User: The target is bacterial ribosome-binding factor A: MPSRRLFRVSESIRSVLARLVTRERTLEGKLITITGVEVSPDLRHAQVYVTHLDGSSPDADIIHTLNMLKEEWQGELNKTLHIKYTPRLHFHVDEAQRRGDRILQIMTEIEPPPSP
The starting binder is a nanobody: QVQLQESGGGLEQPGGSLRLSCATSGVIYGINRMGWYRQAPGKQRELVATFVNSRRKYYADFVEGRFTISRDNAKNTVYLQMNGLRPEDTAVYYCHALARPRGSIFAHLYWGQGTQVTVSS

Predicted complex (target, then binder):
């Protein structure tokens, strides 16, 4: 369980990034969702996990686009967060969520979905 | 524990309307996606409509403007207004949510048990 401080910082980052994703023109149509943000205990790094619904874009293209936005988004976080250091962002596709969604769609042809 | 409960399904005639509701119970920190899938007998489950990032709406192409997704944030409830119903809309409709339970920094995927929509010819 993260500390109360780490949880608050993680949630703050997730909230800001979720708004930035919604406004970003280069991400239109990709339907990106932030599934989690994990901040290191020293508050210097944030691991940002995303999913997307765009069936035509490979994961690498999504990560490339996010990395091109990284410095701008670092700046937005710095302006919004009221902490000494803004954690550096590292983007990852949440493979488990994406793979689970796909497998569920294939396997549910006749049966109801399993409980989470 | 987060749970989803659908309601509002039933039998309707072609061209008719139904309004589905999906209520969320349990303590959640935030909702990343919430919406509707459907599954007809012998077919794969397919996305119908969903909210993405709490503001953006997505509709599958087959909806063709006939369905409208909406939400009541105060009640943590998502609605699907289904107009112009066709026999091919017959399916079990499932609510789904990608949301963070209390105390988690990661989103989890949740499904309801489904509500039957039948459109008779």
């Amino acid at each position: 369980m993260p500390s109360r401080r780490l949880f608050r910082v993680s949630e703050s980052i997730r909230s800001v990034l979720a708004r930035l994703v919604t406004r970003e023109r280069t991400l239109e149509g990709k339907l990106i969702t932030i599934t989690g943000v994990e901040v290191s205990p020293d508050l210097r790094h944030a691991q940002v996990y995303v999913t997307h619904l765009d069936g035509s874009s490979p994961d690498a293209d999504i990560i490339h686009t996010l990395n091109m936005l990284k410095e701008e988004w670092q700046g937005e976080l710095n302006k919004t967060l009221h902490i000494k250091y803004t954690p550096r962002l590292h983007f990852h596709v949440d493979e488990a969520q994406r793979r689970g969604d796909r497998i569920l769609q294939i396997m549910t042809e006749i049966e109801p979905p399993p409980s989470p | 524990q987060v749970q989803l409960q659908e309601s509002g399904g039933g039998l309707e005639q072609p061209g008719g309307s139904l309004r589905l509701s999906c209520a969320t119970s349990g303590v959640i920190y935030g909702i990343n996606r919430m919406g509707w899938y459907r599954q007809a007998p012998g077919k794969q489950r397919e996305l119908v409509a969903t909210f993405v990032n709490s503001r953006r709406k997505y509709y599958a192409d087959f909806v063709e403007g006939r369905f409208t997704i909406s939400r009541d944030n105060a009640k943590n409830t998502v609605y699907l207004q289904m107009n112009g119903l066709r026999p091919e809309d017959t399916a079990v409709y499932y609510c789904h949510a990608l949301a963070r339970p209390r105390g988690s920094i990661f989103a989890h995927l949740y499904w309801g048990q489904g509500t039957q929509v039948t459109v008779s010819s």
Where does it sit?

Expert: It lies along the target's strand from Ile32 to Glu38, with Tyr49 and Thr51 nearby. Around these are the target's loop residues Leu31 and Leu53 and its helical residues Phe7, Glu11, Arg14, Gln97 and Asp101. Numbering is sequential along each chain, not by an antibody scheme. Every structure and every effect on binding here is computed rather than measured.

User: Each step is compared with the running best, initially the starting nanobody. Does F106Y impair binding?

Expert: Yes, predicted binding is impaired. The binder's Phe106, in CDR3, rests on the target's Gly36 and Tyr49. With tyrosine there is no reliable pose, so it is only a guess that the added hydroxyl fits poorly.

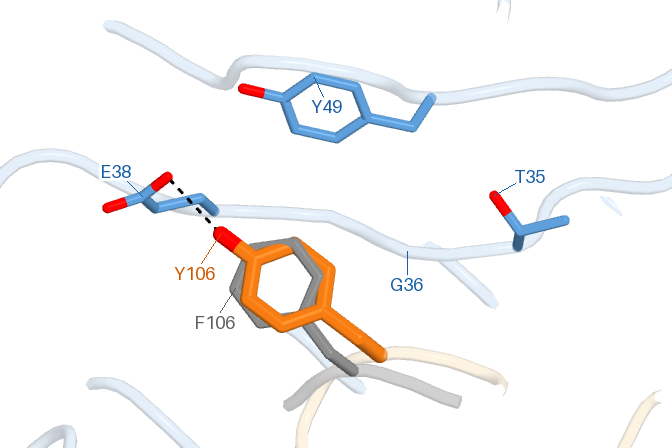
F106Y near the target's Gly36 and Tyr49, with the old side chain gray, the new one orange and target residues blue. Each close-up shows one of several predicted models, with close polar atoms joined by dashes; the description keeps to bonds found in a majority of the models.

User: Would the binder bind better or worse after F106W?

Expert: Neither, it is predicted to be similar, and Phe106 stays. Tryptophan keeps the target's Gly36 and Tyr49 and reaches its Glu38 and Arg102. The pose shifts, and the binder's His108 meets the target's Leu104. A larger ring evidently fits, but brings no net gain.

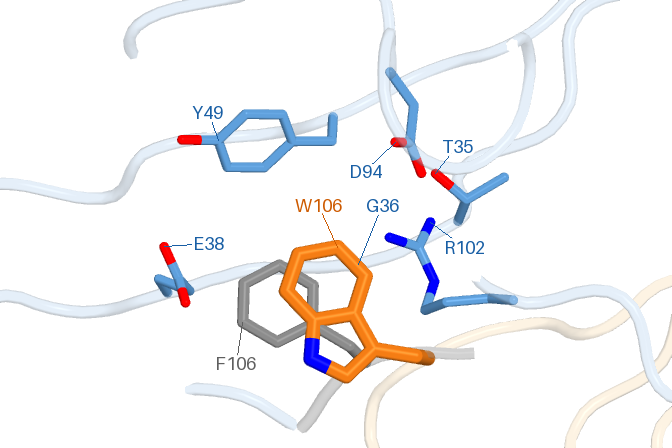
F106W with the target's Gly36, Glu38, Tyr49 and Arg102.

User: Is the I105H variant predicted to bind more strongly?

Expert: No, it appears to bind more weakly. The binder's Ile105, in CDR3, packs against the target's Phe7 and Glu38. Histidine leaves the placement uncertain, perhaps because a polar ring replaces that hydrophobic packing poorly.

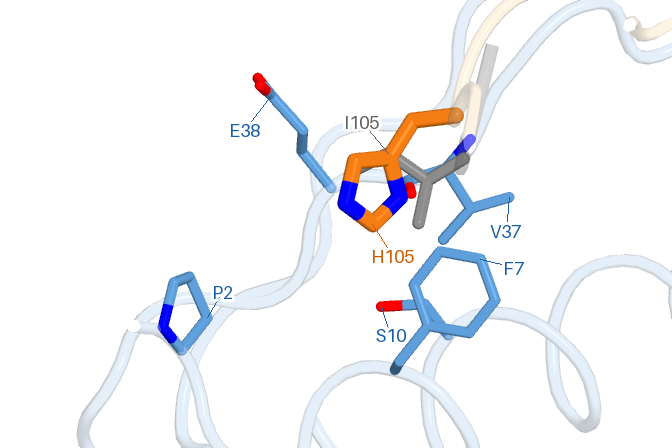
I105H beside the target's Phe7 and Glu38.

User: Does the A107H variant retain less affinity than the running best?

Expert: Yes, it is predicted to retain less. The binder's Ala107, in CDR3, lies against the target's Thr35, their backbones hydrogen-bonded, and its backbone also bonds to the target's Gln97. Histidine yields no dependable pose. So close an approach probably leaves little room for a ring.

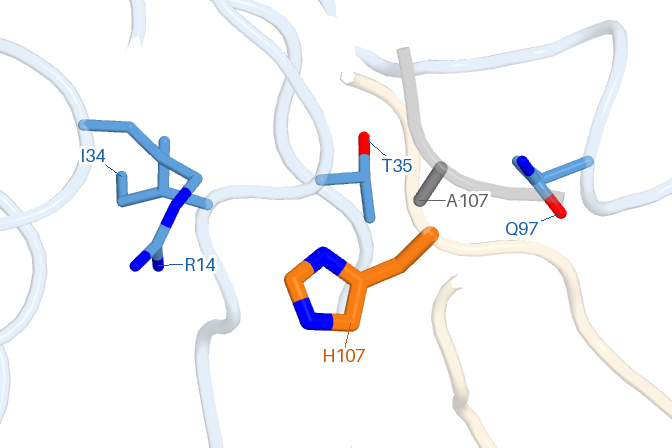
A107H near the target's Thr35 and Gln97.

User: Does R100H impair binding?

Expert: No, it improves predicted binding and is carried forward. The binder's Arg100, in CDR3, forms a salt bridge with the target's Glu11 but also presses on its Arg14, putting like charges together. Histidine, mostly neutral, gives up the bridge and still packs on Arg14. Relieving the repulsion plausibly outweighs the loss.

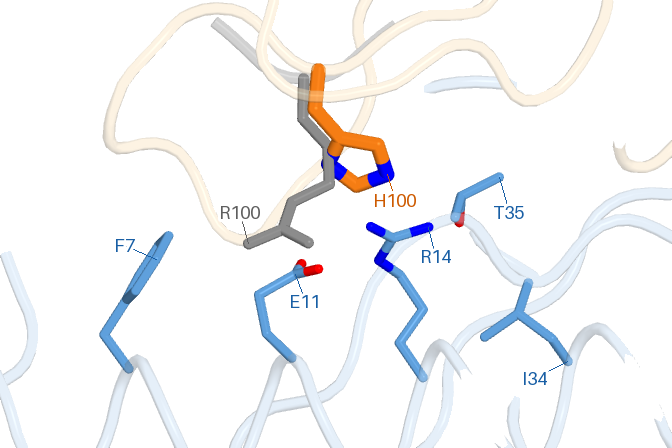
R100H with the target's Glu11 and Arg14.

User: With His100 in the binder, would it bind better or worse after A107Y?

Expert: Much worse, by the prediction. Alanine's backbone bonds to the target's Thr35 and Gln97 give way to a complex that cannot be placed with confidence. A bulkier ring again suggests crowding against the strand.

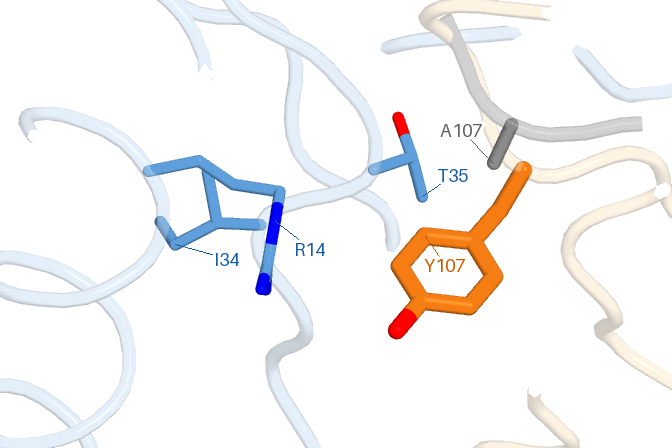
A107Y near the target's Ile34 and Thr35.

User: Is the L98A variant predicted to bind more strongly?

Expert: No, it appears to bind far more weakly, with no settled pose. The binder's Leu98 only grazes the target's Thr33, Thr35, Thr51 and Gln97, so contacts don't explain so large a drop. It may support the shape of CDR3.

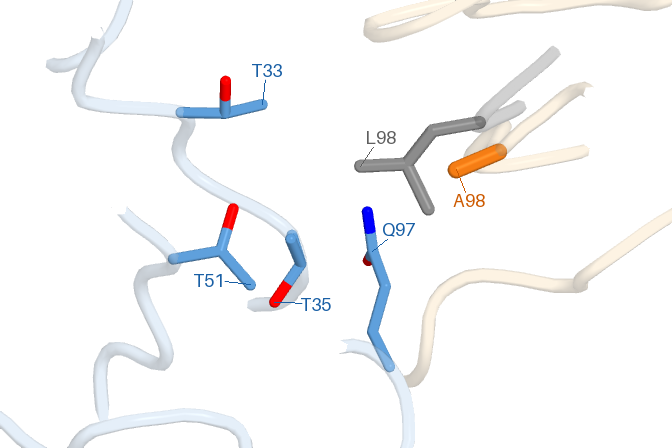
L98A among the target's Thr33, Thr35, Thr51 and Gln97.

User: Does the G30N variant retain less affinity than the running best?

Expert: No, it is predicted to hold more, and Asn30 joins His100 in the running best. The binder's Gly30, in CDR1, has no steady contact. Asparagine hydrogen-bonds to the target's Glu11 and Arg14 and packs against the latter. An amide both donates and accepts hydrogen bonds, which likely suits this oppositely charged pair.

Elsewhere, the binder's Leu98 settles on the target's Gln97 and its Arg45 on the target's Leu104, while framework contacts with the target's Thr108 and Glu109 disappear.

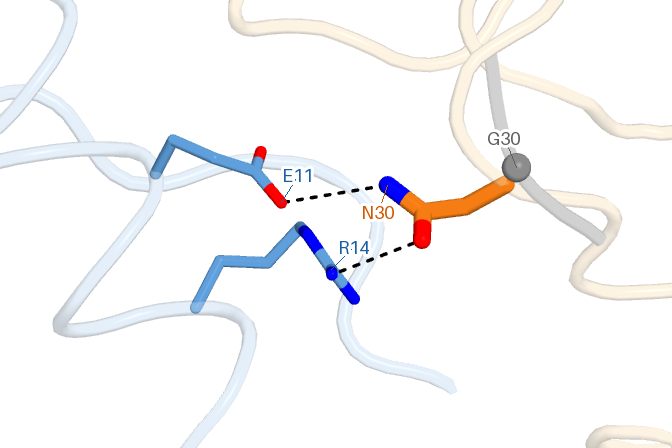
G30N with the target's Glu11 and Arg14.

User: Does I105L impair binding?

Expert: No, predicted binding is left intact, though without a gain Ile105 stays. Isoleucine now touches the target's Pro2, Phe7 and Glu38. Leucine keeps Pro2 and Phe7 and trades Glu38 for Ser10 as the pose shifts. Unlike histidine, either aliphatic side chain seems to serve.

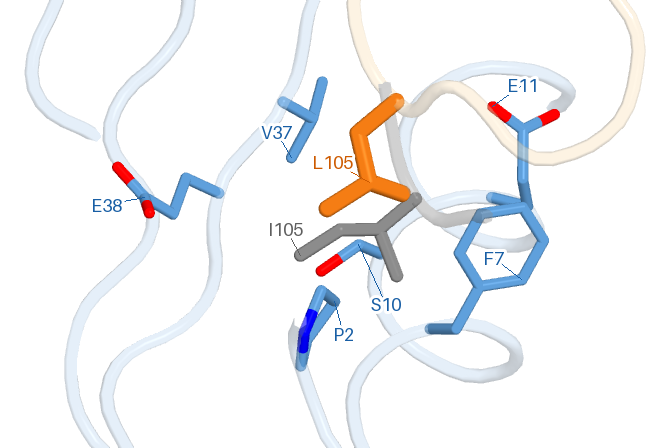
I105L near the target's Pro2, Phe7, Ser10 and Glu38.

User: Would the binder bind better or worse after R33H?

Expert: Worse, the prediction says. In the running best, the binder's Arg33, in CDR1, hydrogen-bonds to the target's Thr51 and packs on its Leu53. Histidine touches the target's Thr33 and Leu53 in a shifted pose but loses the Thr51 bond. It may be too short to find a replacement polar partner.

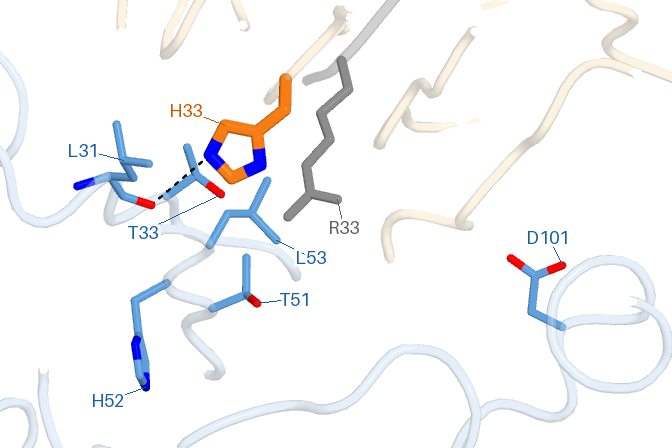
R33H with the target's Thr33, Thr51 and Leu53.

User: With Asn30 now in the binder, is the L98A variant predicted to bind more strongly?

Expert: No, again it appears far weaker. The binder's Leu98 now packs on the target's Gln97, and trimming it to alanine leaves no trustworthy pose. The same result in both backgrounds suggests that leucine matters beyond that contact.

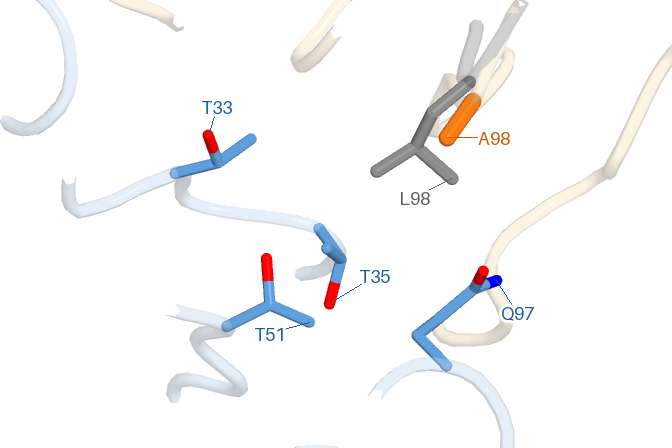
L98A laid onto the earlier design's pose, near the target's Thr35 and Gln97.

User: Does the N32I variant retain less affinity than the running best?

Expert: Yes, its expected affinity is lower. The binder's Asn32, in CDR1, packs on the target's Thr33 and hydrogen-bonds to the backbone of its Ile34. Isoleucine keeps the packing, but its side chain cannot make that bond, a likely cause of the drop. In CDR2, the binder's Val52 also loses the target's Leu31, and its Asn53 loses a bond to the target's Thr33.

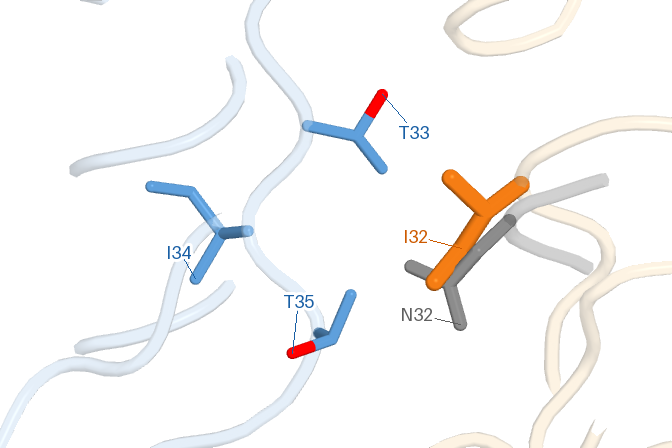
N32I beside the target's Thr33 and Ile34.

User: Does L109N impair binding?

Expert: No, binding is predicted to be about the same, so Leu109 stays. This CDR3 residue of the binder only brushes the target's Gln97. Asparagine adds a hydrogen bond to the target's Asp101, while the binder's Arg45 leaves the target's Leu104. The new bond may do little more than replace bonds to water.

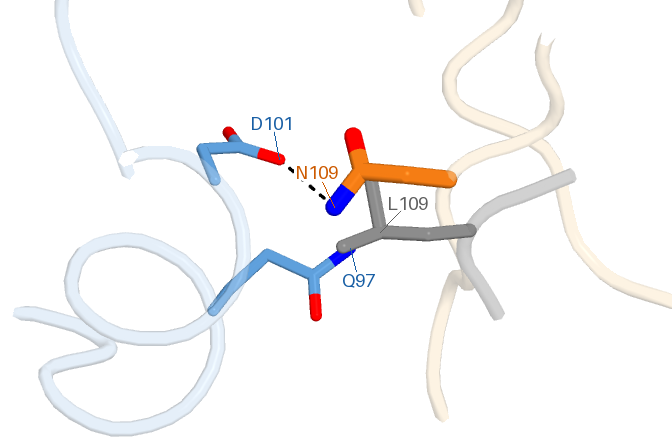
L109N with the target's Gln97 and Asp101.

User: Would the binder bind better or worse after A107I?

Expert: Far worse, as modelled. Where alanine fits closely against the target's Thr35, isoleucine gives no clear placement. It has no ring or polar group, which points to bulk as the trouble.

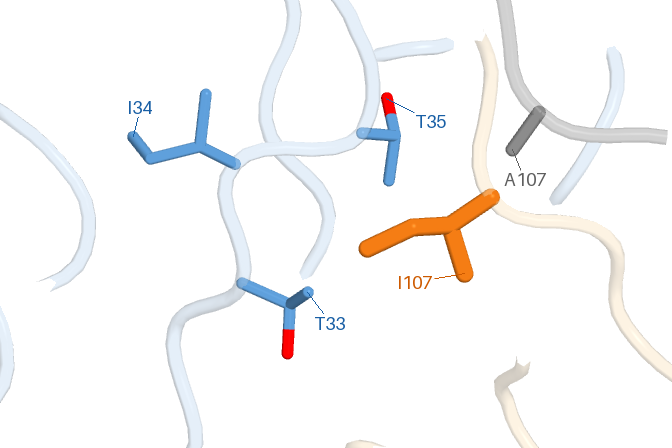
A107I beside the target's Thr33, Ile34 and Thr35.

User: Is the L98V variant predicted to bind more strongly?

Expert: No, it appears to bind much more weakly. Leucine's packing on the target's Gln97 shrinks to glancing contacts with Thr33, Thr35 and Gln97, and the binder's Asn53 loses its bond to the target's Thr33. Renewed framework contacts with the target's Thr108 and Glu109 don't compensate. Valine is hydrophobic too, so leucine's length and shape probably count.

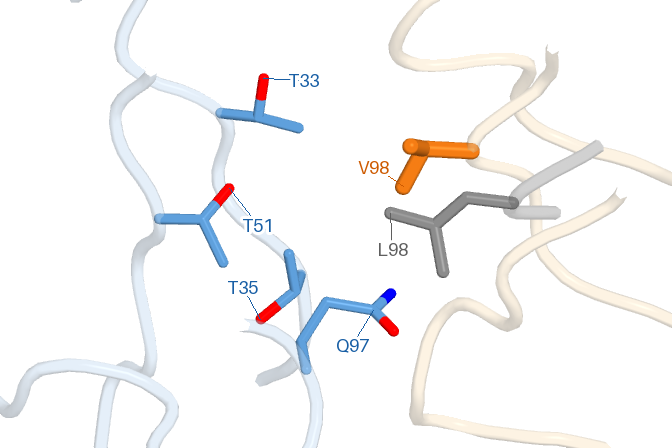
L98V among the target's Thr33, Thr35 and Gln97.

User: Does the A107L variant retain less affinity than the running best?

Expert: Yes, far less is predicted, and the pose is unresolved. Leucine branches farther from the backbone than isoleucine, yet fares poorly too. Both may obstruct the backbone pairing that alanine makes with the target's Thr35.

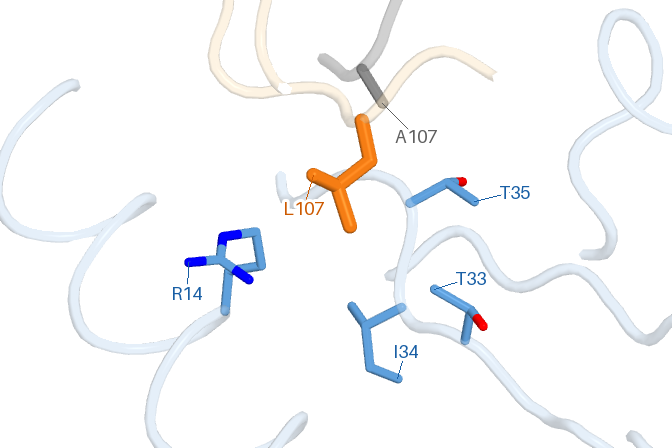
A107L near the target's Ile34 and Thr35.

User: Does R33Y impair binding?

Expert: No, it greatly improves predicted binding and enters the running best. The binder's Arg33 bonds to the target's Thr51 and touches its Leu53. Tyrosine spreads over the target's Thr33, Thr51 and Leu53 and hydrogen-bonds to the backbone of its Leu31. The pose shifts, and the binder's Asn32 gains a bond to the target's Thr33. Since histidine fares worse here, a ring alone seems insufficient: tyrosine probably benefits from broader packing and a hydroxyl that reaches the backbone.

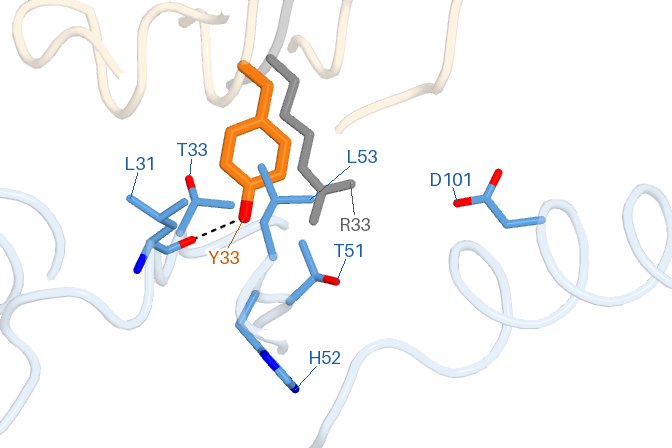
R33Y with the target's Leu31, Thr33, Thr51 and Leu53.

User: With Tyr33 in the binder, would it bind better or worse after R56Q?

Expert: Much worse, in the model, and no convincing pose emerges. The binder's Arg56, in CDR2, merely skims the target's Glu28, Gly29 and Leu31, so contacts don't account for this. Losing a positive charge near Glu28 is one possibility.

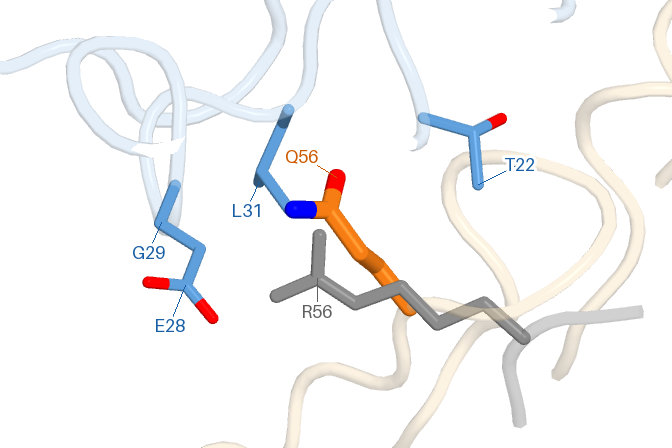
R56Q near the target's Glu28, Gly29 and Leu31.

User: Is the N32M variant predicted to bind more strongly?

Expert: No, it appears far weaker. Methionine packs on the target's Thr33 and Thr35 but loses asparagine's hydrogen bonds to Thr33 and the Ile34 backbone. The pose shifts, and the binder's Val52 and Asn53 lose contacts with the target's Leu31 and Ile32 backbone, respectively. As with isoleucine, hydrophobic packing seems a poor substitute for the amide's bonds.

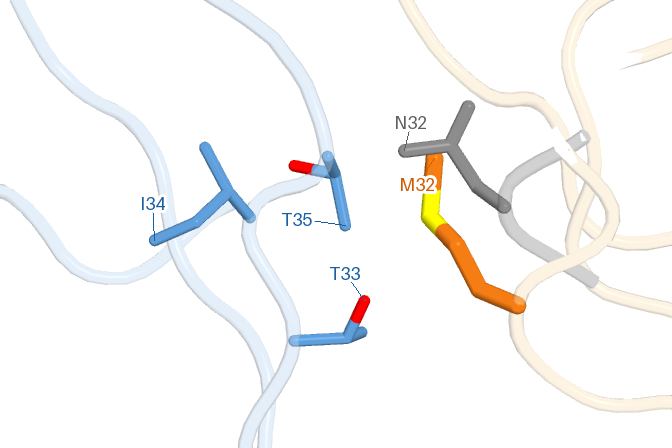
N32M beside the target's Thr33, Ile34 and Thr35.

User: Which design is best overall?

Expert: G30N/R33Y/R100H, which has a confidently modelled interface and is predicted to bind far better than the starting nanobody.
Its sequence is: QVQLQESGGGLEQPGGSLRLSCATSGVIYNINYMGWYRQAPGKQRELVATFVNSRRKYYADFVEGRFTISRDNAKNTVYLQMNGLRPEDTAVYYCHALAHPRGSIFAHLYWGQGTQVTVSS

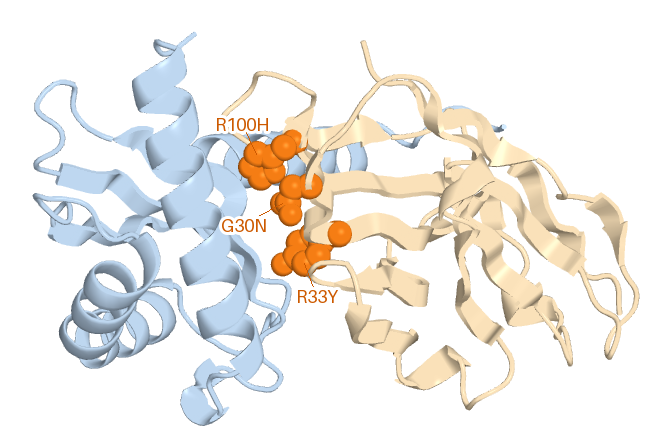
The whole final complex, with the target pale blue, the binder pale orange and the side chains that differ from the start as orange spheres.

User: What does this target want from a binder?

Expert: The predictions favor a close, hydrogen-bonded fit along its exposed strand. The binder's Ala107 pairs with the backbone of the target's Thr35, and its Asn32 and Asn53 bond to the target's Thr33 and the neighboring backbone. The binder's Tyr33 covers the target's Thr33, Thr51 and Leu53 while bonding to its Leu31 backbone.

Near the target's Arg14, they favor neutral polar side chains. In the final design, the binder's Asn30 bonds to Arg14, while its His100 now bonds to the backbone of the target's Thr35. They also favor isoleucine or leucine at binder position 105, against the target's Phe7, and phenylalanine or tryptophan at 106, over the target's Gly36 and Tyr49.

On the binder, the predictions argue against bulk at 107, hydrophobic replacements at 32, histidine at 33 or 105, tyrosine at 106 and arginine at 100. They also favor keeping Leu98 and Arg56, whose light contacts understate the predicted cost of changing them.